Client: What is the target?

Consultant: An AMMECR1 domain-containing protein from an Atribacteria bacterium, possibly just one domain of it.

Client: Here is its sequence: MKAKEESAYVRLARETVENYIKHGKIITPPLGLPEEMTNQKAGAFVSIKKFGNLRGCIGTFMPTQENIAQEIIKNAISAAVDDPRFSPVTVSELGDLIIFSSLF

And here is the starting nanobody: QVQLQESGGGLVQAGGSLRLSCAASGRTSSNYLMGWFRQAPGKEREFVAAIDLSDGTIKYVDSVKGRFTISRDNSKNTVYLEMNSLKPEDTAVYYCGARETTRRGGIYYLIDDYWGQGTQVTVSS

Predicted complex (target, then binder):
């Protein structure tokens, strides 16, 4: 998809995973997000890869949260720790992860 | 493995119509979310329309509602995008995408995703 720039969606997903794995904290949407992320609903996918291999990926097609930011936050945590195909992401893995996010 | 082949792009005058096709080949099932994204020069790729092949649920971006229709051929692994009342702002490369998933309720676990090479749609004024 978008190869060179980290989108606001990807930045939020990465921040969410890092805070959850490092500190056990579920962040709230940070200030300064594009307005659409806090005032519109959408389904979202968050994909985590490690060394080119799938490490976790959770998505929704129809929105389940109050806005896009909350949808991404929820799905990022799920991709990191609640994908039943994989063990939860550990702190030591964080530097090896490539995180993608997109609306659908 | 799934390969996607788009067709149907071209040059059309404003107000005109085009029909895009996306044929999927290889290992296929009803466990795909399939749809269309587009990218205009200098802009981010944006979602246009998609269908969940398992239950027929359809979704469009607001800017194309009432003008574009996504559909599928029940006998083939092919989805279509019927584009009517085309505007210059619809000019973009249109990409077909397919996300192979497993699903529990409203939650999708991605197995893999697949993308076509894109087809150019140019709408002249």
């Amino acid at each position: 998809m978008k190869a060179k720039e980290e989108s606001a969606y990807v930045r939020l997903a990465r921040e969410t995973v890092e805070n959850y794995i490092k500190h056990g904290k579920i962040i709230t949407p940070p200030l300064g997000l594009p307005e659409e992320m806090t005032n519109q609903k959408a389904g979202a996918f968050v994909s985590i890869k490690k060394f080119g291999n799938l490490r976790g990926c959770i998505g929704t097609f129809m929105p389940t949260q109050e806005n896009i930011a909350q949808e991404i936050i929820k799905n990022a945590i799920s991709a990191a720790v609640d994908d039943p195909r994989f063990s939860p992401v550990t702190v030591s893995e964080l530097g090896d992860l490539i995180i993608f996010s997109s609306l659908f | 493995q799934v390969q996607l082949q788009e067709s149907g792009g071209g040059l059309v005058q404003a107000g005109g119509s085009l029909r895009l096709s996306c044929a999927a080949s290889g290992r296929t099932s009803s466990n795909y979310l399939m749809g269309w994204f587009r990218q205009a020069p200098g802009k981010e790729r944006e979602f246009v329309a998609a269908i969940d092949l398992s239950d027929g649920t359809i979704k469009y971006v607001d800017s194309v509602k009432g003008r574009f229709t996504i559909s599928r051929d029940n006998s083939k692994n092919t989805v279509y995008l019927e584009m009517n009342s085309l505007k210059p702002e619809d000019t973009a490369v249109y990409y077909c995408g397919a996300r192979e998933t497993t699903r529990r309720g409203g939650i999708y676990y991605l197995i893999d995703d697949y993308w076509g090479q894109g087809t150019q749609v140019t709408v002249s004024s």

Where does it sit?

Consultant: On the target's strand from Cys57 to Thr60, the nearby aromatics Phe45, Phe61 and Phe104, and the loop around Arg85. Numbering runs sequentially along each chain, with no antibody scheme. All structures and binding effects here are computed estimates, untested by experiment.

Client: Each candidate changes the running best, initially that nanobody. With p.Ile51Asn, p.Asp52Asn and p.Tyr109Lys, does it retain less predicted affinity?

Consultant: Yes, far less. The binder's Ile51 grazes target Phe61 and Asp52 rests against it, both from CDR2, while Tyr109 in CDR3 lies on target Ile58, Asp83 and Pro84. Lysine lacks that broad ring, but the candidate has no reliable pose to show which change matters.

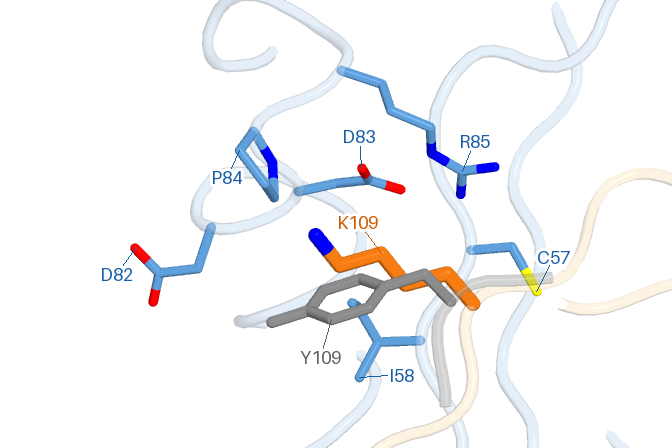
Position of p.Tyr109Lys near target Ile58, Asp83 and Pro84, with the old side chain gray, the new one orange and target residues blue. Throughout, dashed lines are the polar contacts of just the one model drawn; the text counts only contacts that most of the models share.

Client: Are p.Thr57Asn, p.Arg99Glu and p.Tyr108Ile likely to make the binder stickier?

Consultant: No, it is predicted to be less sticky. Binder Thr57 contacts target Phe61 and Met62, and Arg99 contacts Phe45 and Phe104 while hydrogen-bonding to Ser102. Binder Tyr108 spans Phe45, Gly59, Thr60 and Phe61, with a backbone bond to Gly59. Reversing a charge and removing a ring could both hurt, though the new placement is uncertain.

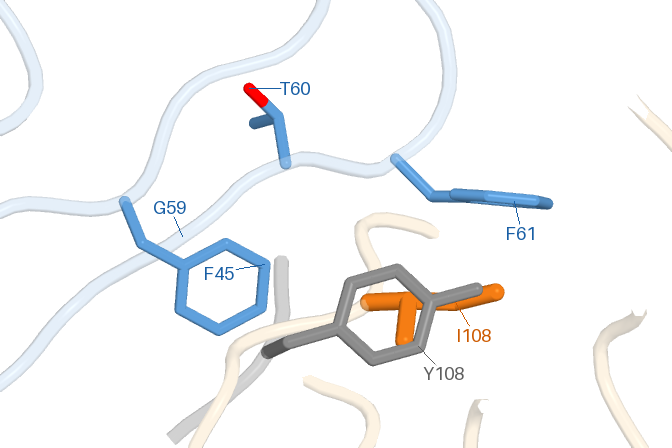
The p.Tyr108Ile change overlaid on the earlier pose, with target Phe45, Gly59, Thr60 and Phe61.

Client: True or false: p.Met34Tyr, p.Asp52Arg and p.Ile111Glu would outperform the running best.

Consultant: False, the prediction is that it underperforms. Binder Met34 in CDR1 has no consistent contact, Asp52 adjoins target Phe61, and Ile111 in CDR3 only skims Leu54 and Arg85. Glutamate might seem a partner for that arginine, but no dependable pose supports the idea.

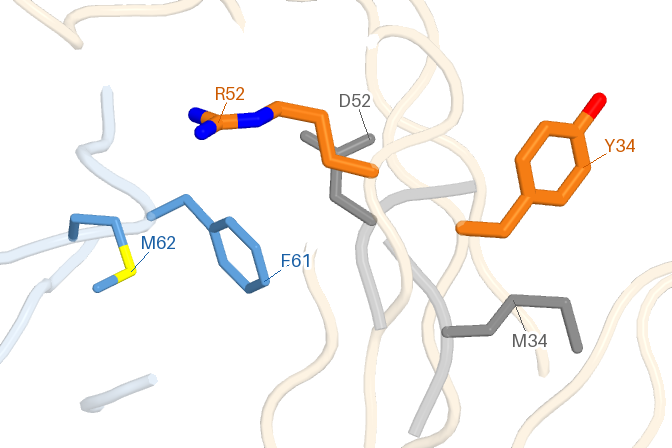
The p.Asp52Arg and p.Met34Tyr changes, with target Phe61 and Met62.

Client: Suppose p.Asp52Ser, p.Tyr108Arg and p.Leu110Ile are introduced. What happens to binding?

Consultant: It is expected to weaken greatly, and the pose becomes unclear. In CDR3, binder Leu110 lies against target Cys57, and its backbone bonds to Cys57 and Arg85. Isoleucine branches nearer the backbone and might disturb that, while arginine at 108 brings charge to an aromatic patch.

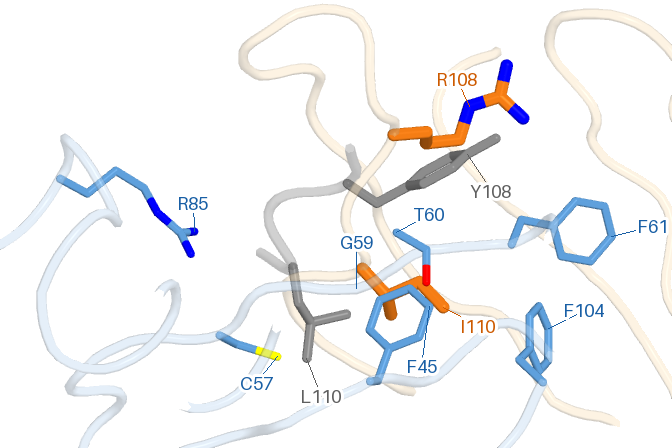
The p.Leu110Ile and p.Tyr108Arg changes overlaid on the earlier pose, with target Phe45, Cys57, Gly59 and Arg85.

Client: What would you expect from p.Met34Phe, p.Thr57Trp and p.Tyr108Asn?

Consultant: Much weaker predicted binding. Tryptophan may crowd the spot where binder Thr57 meets target Phe61 and Met62, and small, polar asparagine offers Phe45 less surface than Tyr108 does. Without a trustworthy pose, both remain guesses.

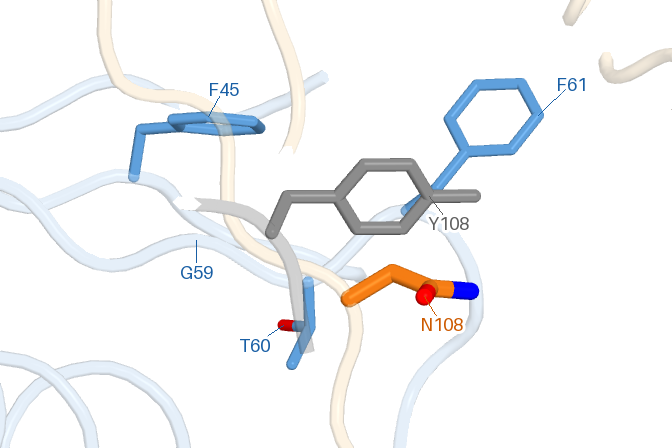
The p.Tyr108Asn change overlaid on the earlier pose, with target Phe45, Gly59, Thr60 and Phe61.

Client: Up, down or flat after p.Leu33Met, p.Asp52Asn and p.Tyr108Leu?

Consultant: Sharply down, as modelled. Binder Leu33 in CDR1 touches target Phe45, Phe61 and Phe104. Methionine there and leucine at 108 are both hydrophobic, yet no convincing pose emerges, so shape may matter too. Losing the charge at 52 could also contribute.

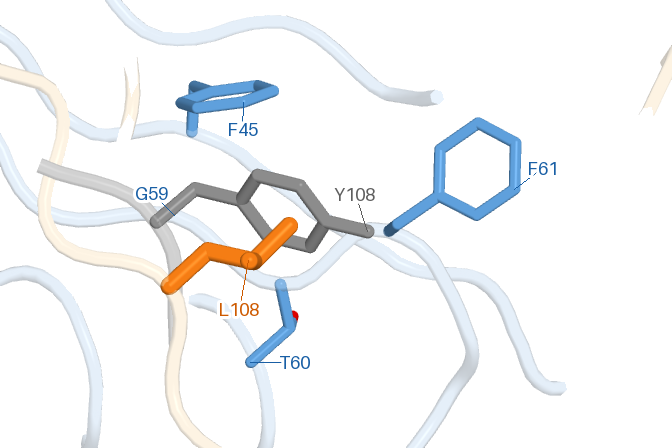
The p.Tyr108Leu change, with target Phe45, Gly59, Thr60 and Phe61.

Client: Does the p.Gly106Asn candidate retain less affinity than the running best?

Consultant: No, it is predicted to hold more, and becomes the running best. Binder Gly106 in CDR3 brushes target Gly59 and Thr60, and asparagine also reaches lightly to Thr64. Meanwhile, binder Arg99 loses its contact with Phe104. These small differences do not really explain the gain.

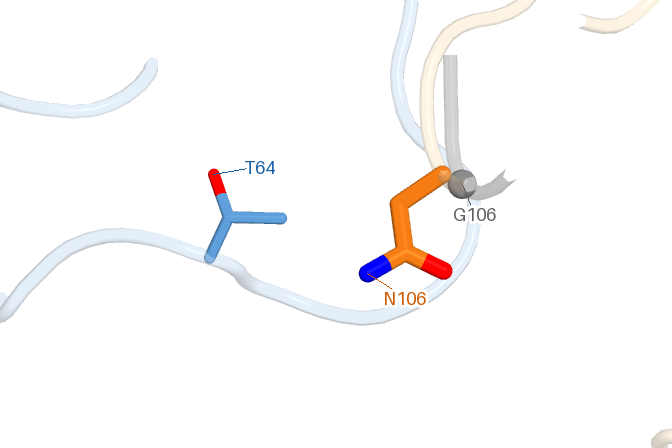
The p.Gly106Asn change beside target Thr64.

Client: Are p.Thr57Ile, p.Asn106Gly and p.Tyr108Thr likely to make it stickier?

Consultant: No, far less sticky by prediction, with no settled pose. The binder undoes its recent gain, gives up a hydroxyl beside target Phe61 and Met62, and removes the ring lying on Phe45. Their separate effects cannot be told apart.

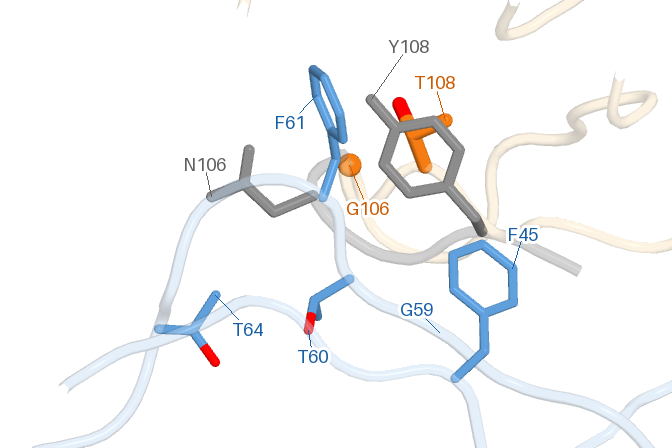
The p.Tyr108Thr and p.Asn106Gly changes overlaid on the earlier pose, with target Phe45, Gly59, Phe61 and Thr64.

Client: True or false: p.Leu33Tyr, p.Lys59Arg and p.Tyr108Leu would outperform the running best.

Consultant: False, it is predicted to fall far short. Binder Tyr33 keeps target Phe61 and Phe104 but loses Phe45. In CDR2, Lys59 bonds to the backbone of Phe104, whereas arginine bonds to that of Phe61 instead. Binder Leu108 keeps the Gly59 backbone bond and trades Thr60 for Phe104. Plenty of contact survives, so the size of the drop is hard to explain.

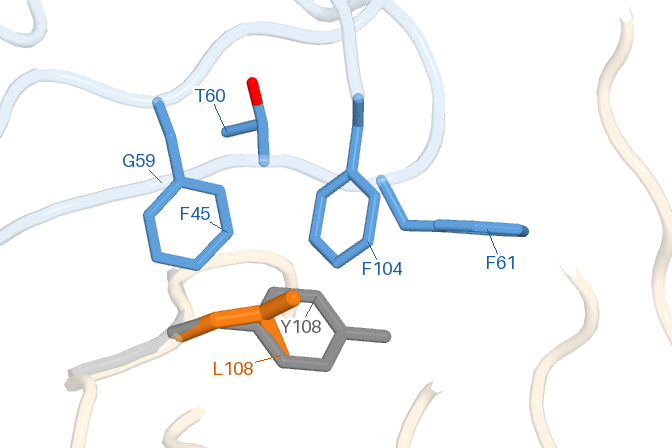
The p.Tyr108Leu change, with target Phe45, Gly59, Phe61 and Phe104.

Client: Suppose p.Ile51Leu, p.Asp52Met and p.Arg99Ile go in. What happens?

Consultant: Modelled binding weakens greatly. Binder Leu51 slips away from target Phe61, while Met52 still touches it. Ile99, in CDR3, meets Phe104 but gives up Phe45 and the Ser102 hydrogen bond. Binder Leu33 and Thr101 also leave Phe45, so poorer coverage of that ring may contribute.

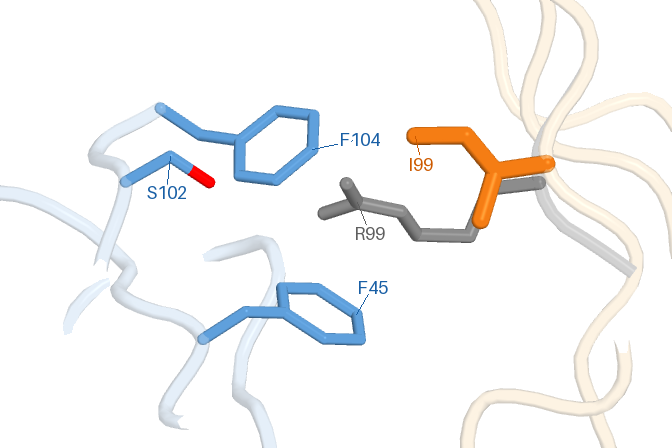
The p.Arg99Ile change, with target Phe45, Ser102 and Phe104.

Client: What would you expect p.Tyr108Thr alone to do?

Consultant: Weaken predicted binding greatly, leaving no credible pose. This isolates the binder's tyrosine. With the loop as it stands, threonine is probably too short to replace a ring stretching across target Phe45, Gly59, Thr60 and Phe61.

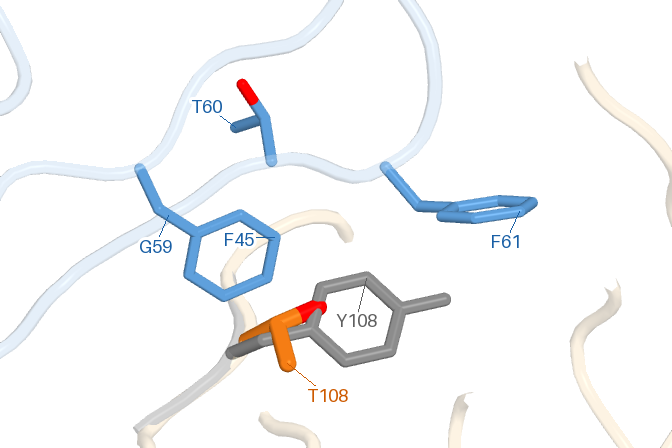
The p.Tyr108Thr change, with target Phe45, Gly59, Thr60 and Phe61.

Client: Up, down or flat after p.Leu33Trp?

Consultant: Far down in the prediction, with the placement unresolved. Binder Leu33 fits among target Phe45, Phe61 and Phe104. Tryptophan suits aromatic neighbors chemically, but its large, rigid rings may not fit this space.

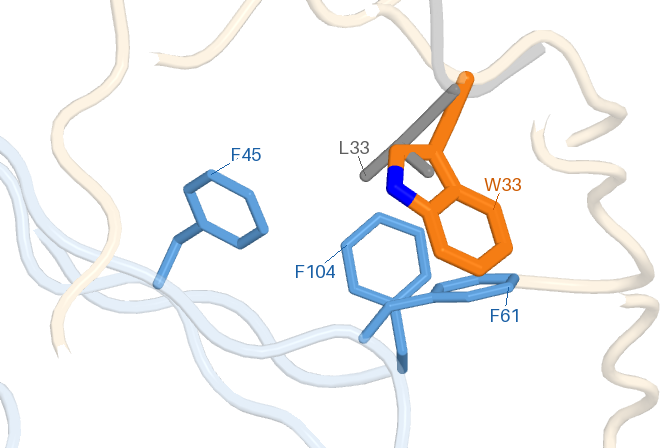
The p.Leu33Trp change overlaid on the earlier pose, with target Phe45, Phe61 and Phe104.

Client: With p.Leu53Trp, p.Arg99Trp and p.Asn106Gly, does the binder retain less affinity?

Consultant: No, it is expected to hold more, and all three carry forward. Binder position 53 in CDR2 has no lasting contact before or after, and Gly106 loses the light touch on target Thr64. Trp99 exchanges Phe45 and the Ser102 bond for Phe104, which framework Phe37 now also meets. Binder Lys59 gains a bond to the Phe61 backbone. Aromatic packing around Phe104 is a plausible reason, though no change is isolated.

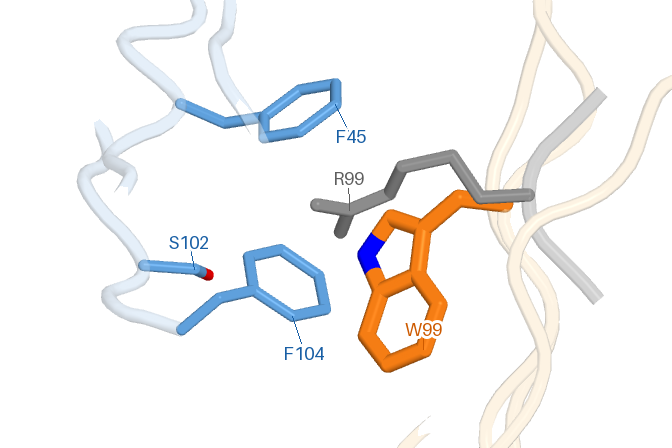
The p.Arg99Trp change, with target Phe45, Ser102 and Phe104.

Client: Is p.Thr28Ile likely to make it stickier?

Consultant: No, less sticky according to the prediction. Neither residue at this CDR1 position stays in touch with the target. Binder Thr101 loses target Phe45, which suggests an indirect effect on the loops, but the cause is unclear.

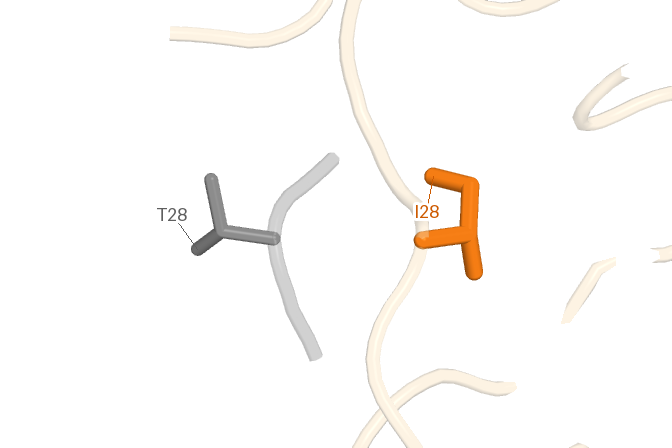
The p.Thr28Ile change, with the old binder overlaid on the new pose and no target residue close enough to draw.

Client: True or false: p.Tyr108Thr, p.Asp112Ser and p.Asp113Glu would outperform the running best.

Consultant: True, it is predicted to outperform it, and becomes the running best. The pose shifts, and binder Thr108 only grazes target Gly59, Thr60 and Phe61. Neither CDR3 aspartate has a steady contact beforehand, but Ser112 now brushes Phe45 and Cys57, and Glu113 rests on Phe45. Binder Trp99 also reaches Phe45, as Leu33 and Thr101 leave it.

Client: What becomes of the tyrosine's contacts?

Consultant: Binder Leu110 now covers target Phe45, Gly59, Thr60 and Phe104 and makes the Gly59 backbone bond, while the Ile111 backbone bonds to Arg85. CDR3 appears to have slid along the target, which may explain why threonine is tolerated here after faring poorly alone.

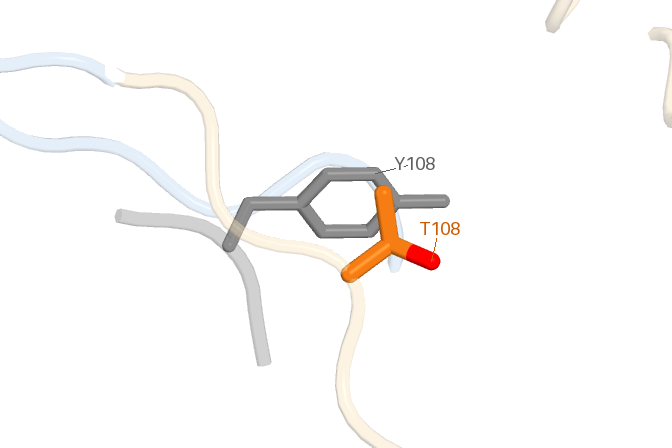
The p.Tyr108Thr change, with the old binder overlaid on the new pose and no target residue close enough to draw.

Client: Suppose p.Glu113Val is introduced. What happens?

Consultant: Predicted binding weakens greatly. Binder Val113 touches target Cys57 instead of Phe45, and Tyr109 loses Ile58, although Ser112 gains a hydrogen bond to Arg85. Glutamate's longer side chain probably reaches the Phe45 ring in a way valine cannot.

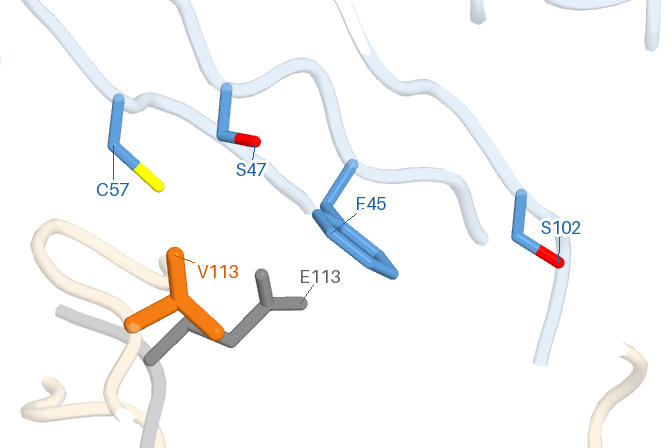
The p.Glu113Val change, with target Phe45, Ser47, Cys57 and Ser102.

Client: What would you expect from p.Thr108Ser, p.Leu110Met and p.Ser112Ile?

Consultant: A large drop in computed binding. Binder Ser108 loses its faint contact with target Gly59, and Ile112 lies against Arg85. Met110 keeps the Gly59 backbone bond but trades Phe45 for Phe61. Leucine's branched shape may suit Phe45 better, though the changes come together.

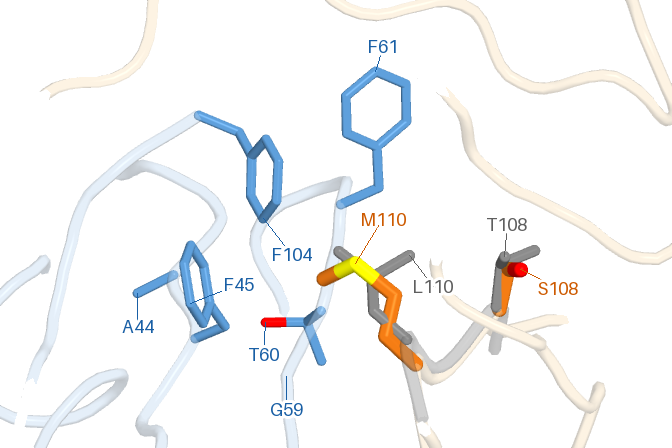
The p.Leu110Met and p.Thr108Ser changes, with target Phe45, Gly59, Thr60, Phe61 and Phe104.

Client: Up, down or flat after p.Leu33Arg, p.Arg104Leu and p.Ile111Asp?

Consultant: Steeply down, as predicted, with a shifted pose. Binder Arg33 still meets target Phe61 and Phe104, but brings charge among those rings. Position 104 in CDR3 moves from grazing Ile58 to grazing Pro84. Asp111 adds a salt bridge with Arg85, which apparently does not compensate, as binder Ile107 leaves Thr64, Leu110 leaves Thr60 and Glu113 leaves Phe45.

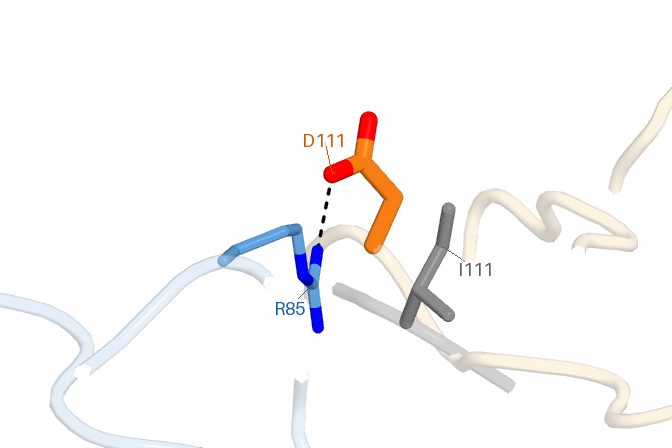
The p.Ile111Asp change beside target Arg85, with the old binder overlaid on the new pose.

Client: Does the p.Ser112Asp candidate retain less affinity?

Consultant: Yes, it is predicted to retain less. The binder swaps light contacts with target Phe45 and Cys57 for a salt bridge with Arg85. Stripping water from the charges may cost more than pairing them repays. This supports a role for serine in the earlier gain.

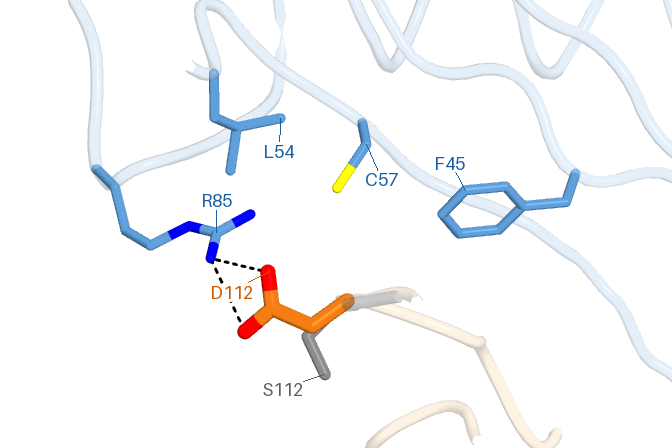
The p.Ser112Asp change, with target Phe45, Leu54, Cys57 and Arg85.

Client: Which design is best overall?

Consultant: The one carrying p.Leu53Trp, p.Arg99Trp, p.Tyr108Thr, p.Asp112Ser and p.Asp113Glu. It is predicted to bind far better than the start, with a confidently modelled interface. Its sequence is: QVQLQESGGGLVQAGGSLRLSCAASGRTSSNYLMGWFRQAPGKEREFVAAIDWSDGTIKYVDSVKGRFTISRDNSKNTVYLEMNSLKPEDTAVYYCGAWETTRRGGITYLISEYWGQGTQVTVSS

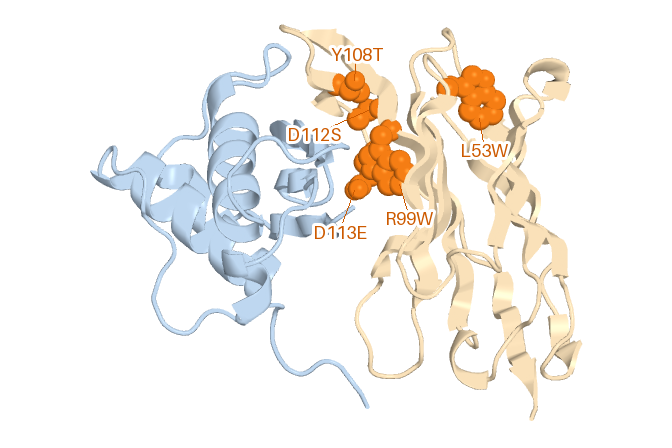
The final complex, with the target pale blue, the binder pale orange and side chains differing from the start as orange spheres.

Client: What does this target want from a binder?

Consultant: The predictions favor well-fitted hydrophobic cover for its three phenylalanines. Binder Leu33 meets target Phe61 and Phe104, Trp99 and Leu110 each span Phe45 and Phe104, and framework Phe37 and Phe47 add rings against Phe104. A long side chain, Glu113, also reaches Phe45, while Tyr109 lies on Ile58 and Thr60.

They also favor hydrogen bonds involving backbone: binder Leu110 to target Gly59, Ile111 to Arg85, and the Lys59 side chain to Phe104. Position 112 does best with small, neutral serine.

They argue against tryptophan at binder position 33, valine at 113, and shrinking Tyr108 unless another residue takes over its contacts. Every candidate replacing Asp52 also fares worse, though always alongside other changes. Avoid adding acids merely to pair with target Arg85, since both candidates forming that salt bridge are predicted to bind more weakly.